The target was small ribosomal subunit protein uS19c.

Target sequence: MTRSLGKGPFVANHLLKEIEILNFGGSEEVVVTWSRASTIVPVMIGHTIAIHNGREHLPIYITDRMVGHKLGEFAPTRTFRGHARNDKKSRR

Starting antibody Fv, numbered sequentially along each chain: VH: EVTLKESGPALVKPTQTLTLTCTFSGFSLSAGGVIFGWIRQPPGKALEWLANILWSDSKYYNPSLKNRLTISKDTSKNQVVLTMTNMDPVDTATYYCARSEGVNLAVWGQGTMVTVSS VL: DIQMTQSPSSLSASVGDRVTITCLASRDIFLDLAWYQQKPGKAPKLLIYAADNLHSGVPSRFSGSGSGTDYTLTISSLQPEDFATYYCQQTLILDFTFGGGTKVEIK

The two are predicted to dock like this:
């Protein structure tokens, strides 16, 4: 767990420890977390993290493109609006 | 080279339980980072994902069917098994198993056609 | 869960045409999108992963693009062997979902 006084990325300590334990043991068990504010760091790549969205835990497979983003960005707490028709609305 | 083959009955009567087995070679289930999935396709219709099982034995099911589906694996036999209860004629489809590279379903079996009729 | 809407449902095109297929996700999927080709009587074949990466052995006339909720598969010069149905699939959450498919017919 690292955090700087200069507003560096937050990673919940227990989440990082759980990931490190899984990496050391070679286990790929799903990590369940409520820590939506945690920043994805490289050690998390290749793990599945089930992130709470206010109703359930959504299982997200962590890729290298996700590093630097917060876990909560991938499990939004609101239903997406505007299926398929966003482009038509923006043209109007 | 990894290969997958689905096996199970070609004909099932309504209300019966379907059991499908996916047997694979060229790969061990004890190796990490692999997802096995079951996907079906009714004749002339779109692909429909049914279930995934991770190497870790974590399991995920299509929410519309999850009370009818059970997925399991047997690492000693290199098999992944899907069970679907209370079969109905609308469940007539080709059933595929597939294996991932990362999260992408890169290797597919040839599929097995299951007909549900009286 | 994440709904995938694919358009058009079918199209007819001539050999040499540029063909574009669209896939819209019900939420941002952060480039976690795969494209599959399925020929009649055959299993689907992975074409593109992570929105724009060609899978091994896929001809360079296939390309993927997009971001957020909007993704596109393009065939730059349609060949007779490209007659098939194409599916998109989100891979962000492990409850996978496929699009409804696009059938490409050669005139």
């Amino acid at each position: 767990m690292t955090r700087s006084l200069g507003k560096g990325p937050f990673v919940a300590n227990h989440l990082l420890k759980e990931i490190e334990i899984l990496n050391f043991g070679g286990s790929e068990e799903v990590v369940v977390t409520w820590s939506r504010a945690s920043t994805i760091v490289p050690v998390m790549i290749g793990h599945t993290i089930a992130i709470h969205n206010g109703r359930e835990h959504l299982p997200i497979y962590i890729t290298d493109r996700m590093v630097g983003h917060k876990l909560g960005e991938f499990a939004p707490t609101r239903t997406f609006r505007g299926h398929a028709r966003n482009d038509k609305k923006s043209r109007r | 080279e990894v290969t997958l083959k689905e096996s199970g009955p070609a004909l099932v009567k309504p209300t019966q339980t379907l059991t499908l087995t996916c047997t694979f070679s060229g790969f061990s289930l004890s190796a990490g980072g692999v997802i096995f999935g079951w996907i079906r396709q009714p004749p002339g219709k779109a692909l429909e994902w049914l279930a995934n099982i991770l190497w870790s034995d974590s399991k995920y099911y299509n929410p519309s069917l999850k009370n009818r589906l059970t997925i399991s694996k047997d690492t000693s036999k290199n098999q992944v098994v899907l069970t679907m209860t209370n079969m109905d004629p609308v469940d007539t489809a080709t059933y595929y198993c597939a294996r991932s590279e990362g999260v992408n379903l890169a290797v597919w079996g040839q599929g097995t056609m299951v007909t549900v009729s009286s | 869960d994440i709904q995938m809407t694919q358009s058009p449902s079918s199209l007819s095109a001539s050999v040499g045409d540029r063909v574009t297929i669209t896939c819209l996700a019900s939420r941002d999927i952060f480039l976690d999108l795969a494209w599959y080709q399925q020929k009649p009587g055959k299993a689907p074949k992975l074409l593109i992963y992570a929105a724009d990466n060609l899978h091994s052995g896929v001809p360079s006339r296939f390309s993927g693009s997009g971001s957020g909720t909007d993704y596109t598969l393009t065939i730059s010069s349609l060949q007779p062997e490209d007659f098939a149905t194409y599916y998109c699939q989100q891979t962000l959450i492990l409850d996978f979902t496929f699009g409804g498919g696009t059938k490409v017919e050669i005139k």

All structures and changes in binding were computed, not measured.

Trial 1 put tryptophan in place of light Asp32, a CDR-L1 residue that formed a salt bridge with target Arg65. Modeling suggested that the binder lost much of its affinity. No reliable binding geometry emerged, but the likely costs were the missing negative charge and the bulk of the indole ring. The starting antibody remained the working design.

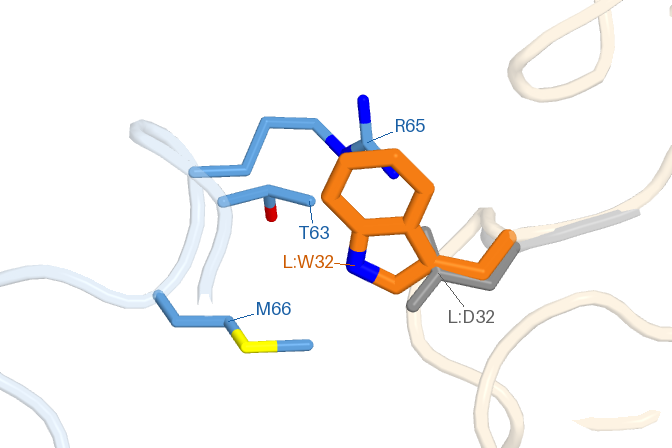
Tryptophan (orange) in place of light Asp32 (gray), overlaid on the earlier pose, with target Thr63, Arg65 and Met66 in blue. In every panel, a dashed line is a polar contact in that particular model; the text counts only contacts that most of the models share.

Trial 2 put tyrosine in place of light Asp32, the same partner of target Arg65. When this swap was modeled, the complex was greatly destabilized. Its contacts were again uncertain, though a neutral hydroxyl was probably a poor substitute for a carboxylate beside arginine.

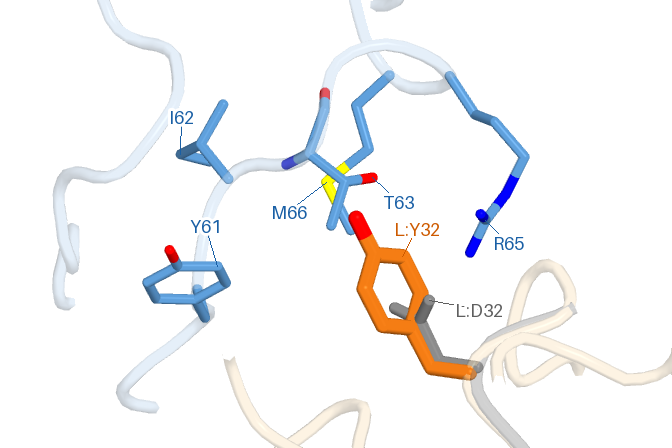
Tyrosine in place of light Asp32, overlaid on the earlier pose, near target Tyr61, Thr63, Arg65 and Met66.

Trial 3 put valine in place of light Leu92, which rested against target Ile60 from CDR-L3. Compared with the working design, this produced much looser predicted binding. The variant could not be placed with confidence. Valine is shorter and branches closer to the backbone, so it may have left a hydrophobic space unfilled.

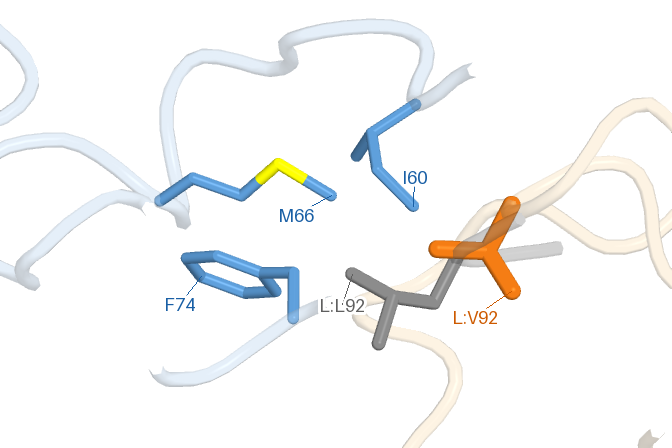
Valine in place of light Leu92, with target Ile60, Met66 and Phe74.

Trial 4 returned to the residue paired with target Arg65, with serine in place of light Asp32. The variant was expected to fall far short of the working design, and it yielded no dependable pose. Since a small replacement fared poorly just as the large ones had, loss of the charge was the simplest explanation for all three.

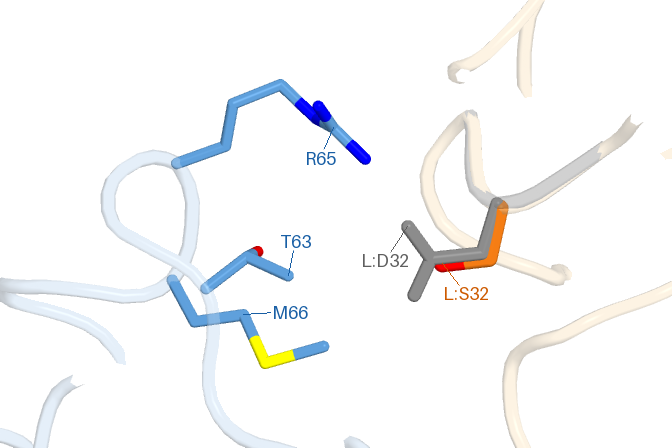
Serine in place of light Asp32, overlaid on the earlier pose, beside target Thr63, Arg65 and Met66.

Trial 5 put tyrosine in place of light Phe30, whose ring lay against target Phe74 from CDR-L1. With this swap, the modeled binder held the target far less firmly. Its position was unresolved, but tyrosine adds only a hydroxyl, which suggested little tolerance for extra length or polarity here.

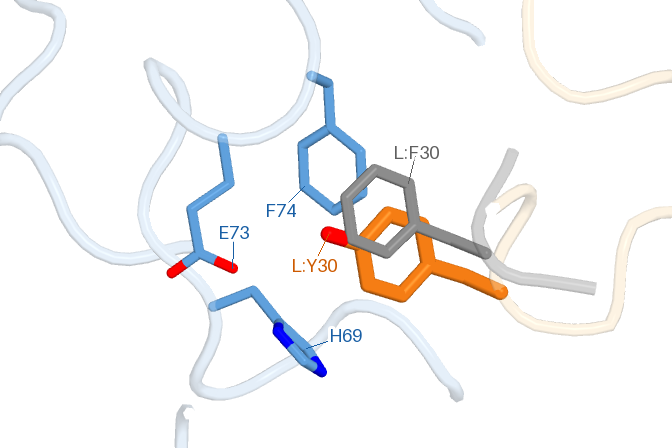
Tyrosine in place of light Phe30, with target His69, Glu73 and Phe74.

Trial 6 put serine in place of heavy Trp55, a CDR-H2 residue that only grazed target Glu28. The computed result was a large gain in affinity, and this variant became the working design. Serine also made only slight contact with Glu28, so the contacts did not explain the gain. Perhaps a small polar group suited this acidic loop better than a bulky ring.

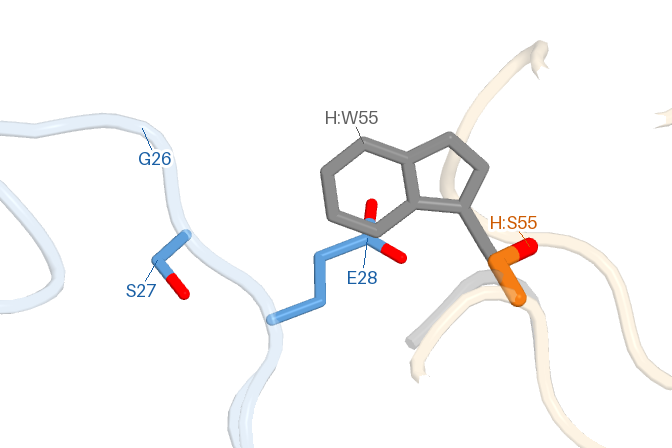
Serine in place of heavy Trp55, near target Gly26, Ser27 and Glu28.

Trial 7 put arginine in place of heavy Ser56, the next CDR-H2 residue, which brushed target Glu28, Glu29 and Val30. Modeling suggested that the binder lost affinity, and serine stayed. Arginine lay against target Glu29 and formed a salt bridge with it. That pairing may not have repaid the cost of immobilizing a long side chain and stripping water from both charges.

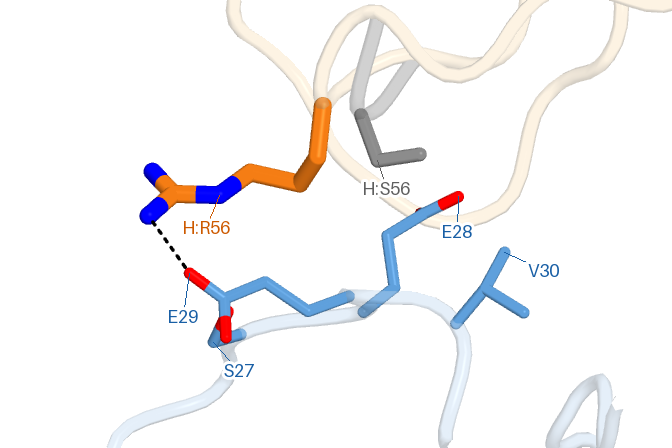
Arginine in place of heavy Ser56, with target Glu28, Glu29 and Val30.

Trial 8 put lysine in place of heavy Gly32, which had faint contact with target Glu28 from CDR-H1. When the swap was modeled, the complex was stabilized, so lysine joined heavy Ser55 in the working design. It hydrogen-bonded to the backbone of target Gly26 and lay along target Glu28. Its reach probably let it engage a loop that glycine could hardly touch, and its charge may have suited the acidic surroundings.

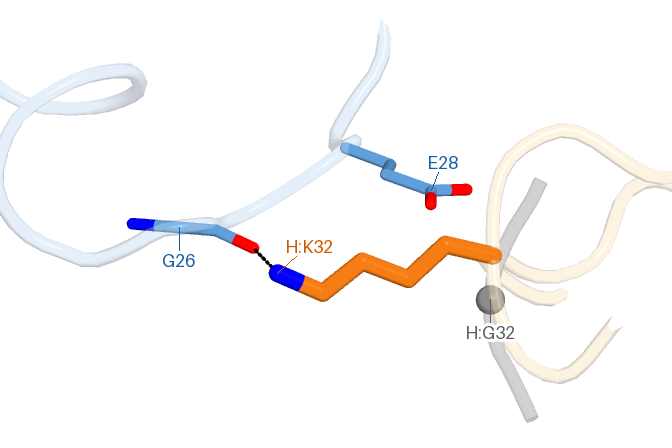
Lysine in place of heavy Gly32, beside target Gly26 and Glu28.

Trial 9 put glutamate in place of light Arg27, a CDR-L1 residue that hydrogen-bonded to the backbone of target Phe74 and leaned on target Pro76. Relative to the working design, the charge reversal produced far looser predicted binding and was dropped. Glutamate formed a salt bridge with target Arg78 but kept neither original contact. It cannot donate a hydrogen bond to a backbone carbonyl as arginine can, and the new ion pair apparently did not compensate.

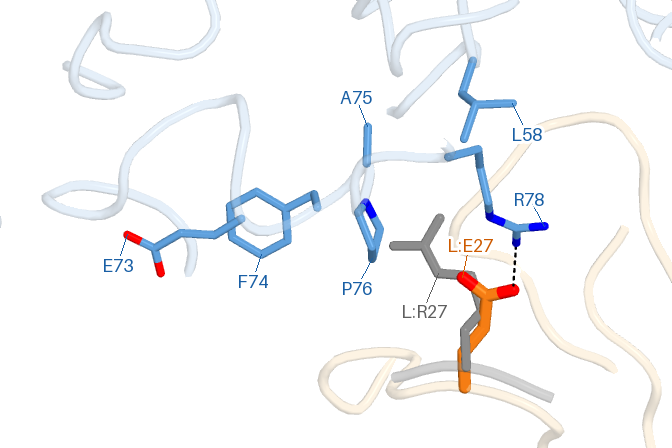
Glutamate in place of light Arg27, with target Glu73, Phe74, Pro76 and Arg78.

Trial 10 again put tyrosine in place of light Phe30, which now pressed against target Glu73 and Phe74 and hydrogen-bonded through its backbone to target Arg65. The variant was expected to fall well below the working design, a large loss as in trial 5. Tyrosine kept the backbone bond and the Phe74 contact but lost the packing against Glu73. Its hydroxyl may have shifted the ring or been costly to bury.

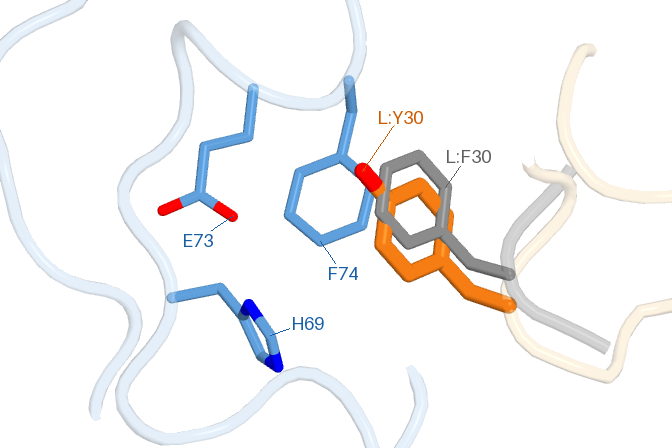
Tyrosine in place of light Phe30 in the later background, with target His69, Glu73 and Phe74.

Trial 11 put valine in place of heavy Leu54, a CDR-H2 residue that skimmed target Val30 and Thr48. With valine, the binder was predicted to hold the target much less firmly, so leucine was retained. Valine made no consistent contact, although heavy Ser56 gained a backbone hydrogen bond to target Glu28. These small changes did not account for so large a loss. Leucine may have helped to shape the loop.

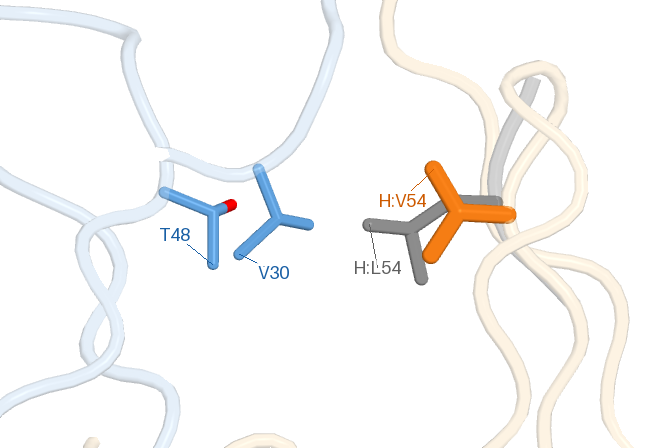
Valine in place of heavy Leu54, near target Val30 and Thr48.

Trial 12 revisited valine in place of light Leu92, which still sat against target Ile60. The computed result was a large loss in affinity, and the swap was discarded. Valine made only glancing contact with target Pro59, Ile60, Tyr61, Met66 and Phe74, supporting the inference that this hydrophobic patch needed the reach of leucine.

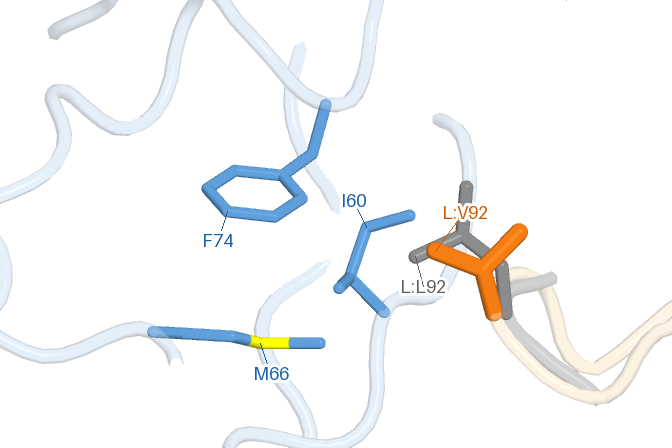
Valine in place of light Leu92 in the later background, with target Ile60, Met66 and Phe74.

Trial 13 put leucine in place of light Asp95, a CDR-L3 residue without any lasting target contact. Modeling suggested that the binder gained affinity, and leucine entered the working design. It settled against target Pro59. Elsewhere, light Arg27 gained a hydrogen bond to the backbone of target Glu73, light Phe30 met target His69, and light Leu92 met target Phe74. A nonpolar partner for the proline ring probably helped the light chain sit more snugly.

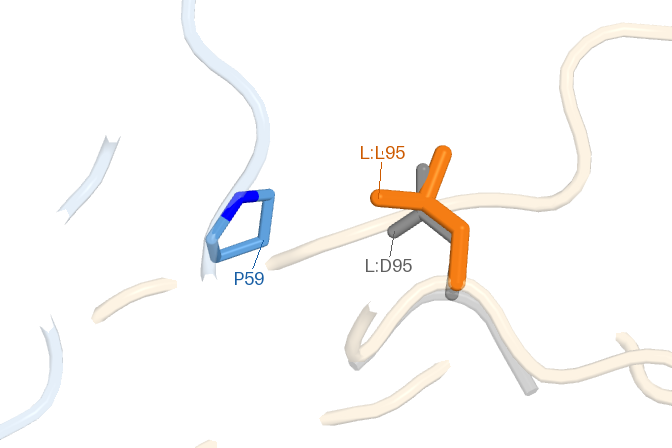
Leucine in place of light Asp95, beside target Pro59.

Trial 14 put isoleucine in place of heavy Ser58, which just reached target Val30 from CDR-H2. When this was modeled, the complex was strongly destabilized, and the working design stood. Isoleucine packed against Val30, but light Phe30, Leu92 and Leu95 lost their respective contacts with target His69, Phe74 and Pro59. Added bulk on the heavy chain may have tilted the light chain away.

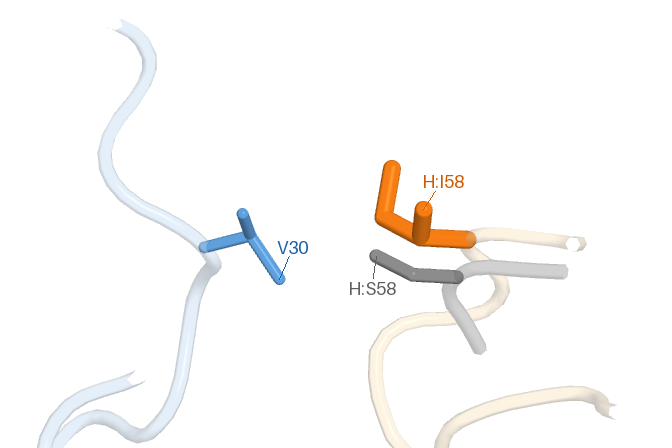
Isoleucine in place of heavy Ser58, beside target Val30.

Trial 15 put alanine in place of heavy Ser56, still in marginal contact with target Glu28, Glu29 and Val30. The swap produced roughly equivalent predicted binding and was not carried forward. Alanine rested on Glu29. Together with trial 7, this suggested that the hydroxyl was dispensable and that a small side chain was enough.

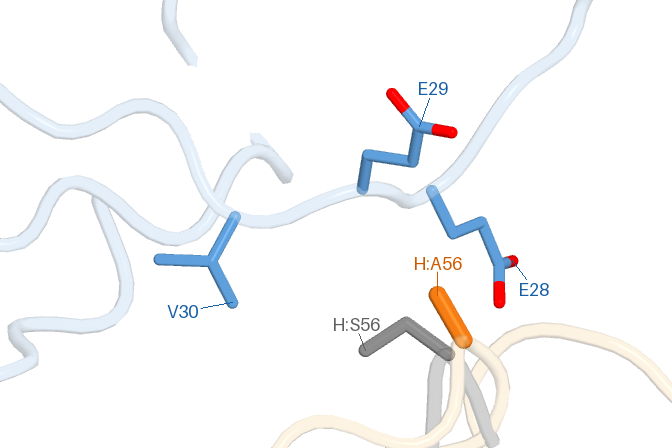
Alanine in place of heavy Ser56, with target Glu28, Glu29 and Val30.

Trial 16 put methionine in place of light Ile93, which lay against target Ile60 from CDR-L3. The variant was expected to trail the working design by a wide margin and was set aside. Methionine reached target Leu58 as well as Ile60, but light Phe30 lost its contact with target His69. The stiffer, branched isoleucine may have positioned the light chain better than a long, flexible side chain could.

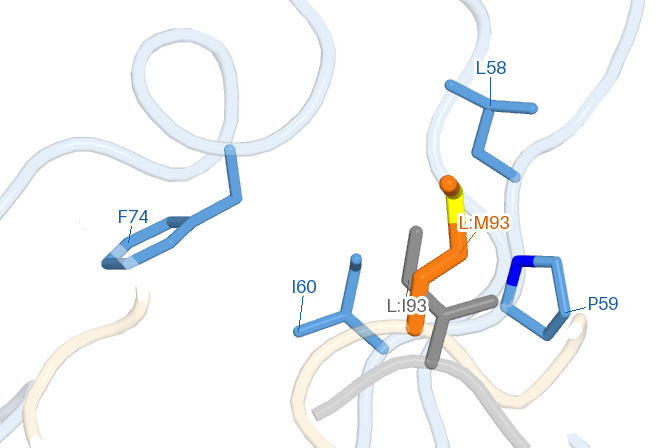
Methionine in place of light Ile93, with target Leu58, Pro59, Ile60 and Phe74.

The best design overall carried serine in place of heavy Trp55, lysine in place of heavy Gly32 and leucine in place of light Asp95. It was predicted to bind far better than the starting antibody, with a confidently modeled interface.

Final sequence: VH: EVTLKESGPALVKPTQTLTLTCTFSGFSLSAKGVIFGWIRQPPGKALEWLANILSSDSKYYNPSLKNRLTISKDTSKNQVVLTMTNMDPVDTATYYCARSEGVNLAVWGQGTMVTVSS VL: DIQMTQSPSSLSASVGDRVTITCLASRDIFLDLAWYQQKPGKAPKLLIYAADNLHSGVPSRFSGSGSGTDYTLTISSLQPEDFATYYCQQTLILLFTFGGGTKVEIK

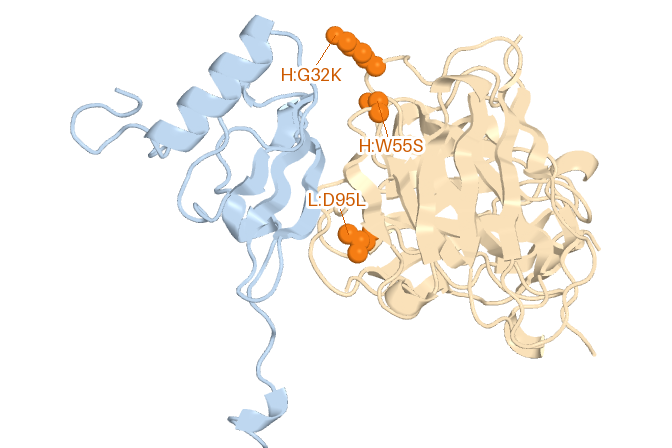
The whole final complex, with the target pale blue, the binder pale orange and the side chains that differ from the start as orange spheres.

Against this target, the predictions favored a closely fitted hydrophobic surface on the light chain. Light Leu92 and Ile93 covered target Ile60, light Leu94 and Leu95 met target Pro59, and light Phe30 lay against target His69 and Phe74. Heavy Tyr60 and Val103 extended this surface over target Pro59 and Tyr61, though neither was varied. Two charged side chains were also favored: light Asp32 to pair with target Arg65, and light Arg27 to bond with the backbone of target Glu73 and Phe74. Backbone hydrogen bonds tied light Phe30 and Leu31 to target Arg65, and light Leu94 to target Pro59.

Near the target's acidic loop, the predictions favored lysine at heavy 32, leucine at heavy 54 and small residues at heavy 55, 56 and 58. In the final model, heavy Ser55 and the backbone of heavy Gly33 both hydrogen-bonded to target Glu28.

The predictions disfavored neutralizing light Asp32, reversing the charge of light Arg27, adding a hydroxyl to light Phe30, shortening light Leu92 or heavy Leu54, lengthening light Ile93, and placing bulky residues at the small CDR-H2 positions. A new local contact was not enough on its own, and the favored swaps were those that also preserved the rest of the interface.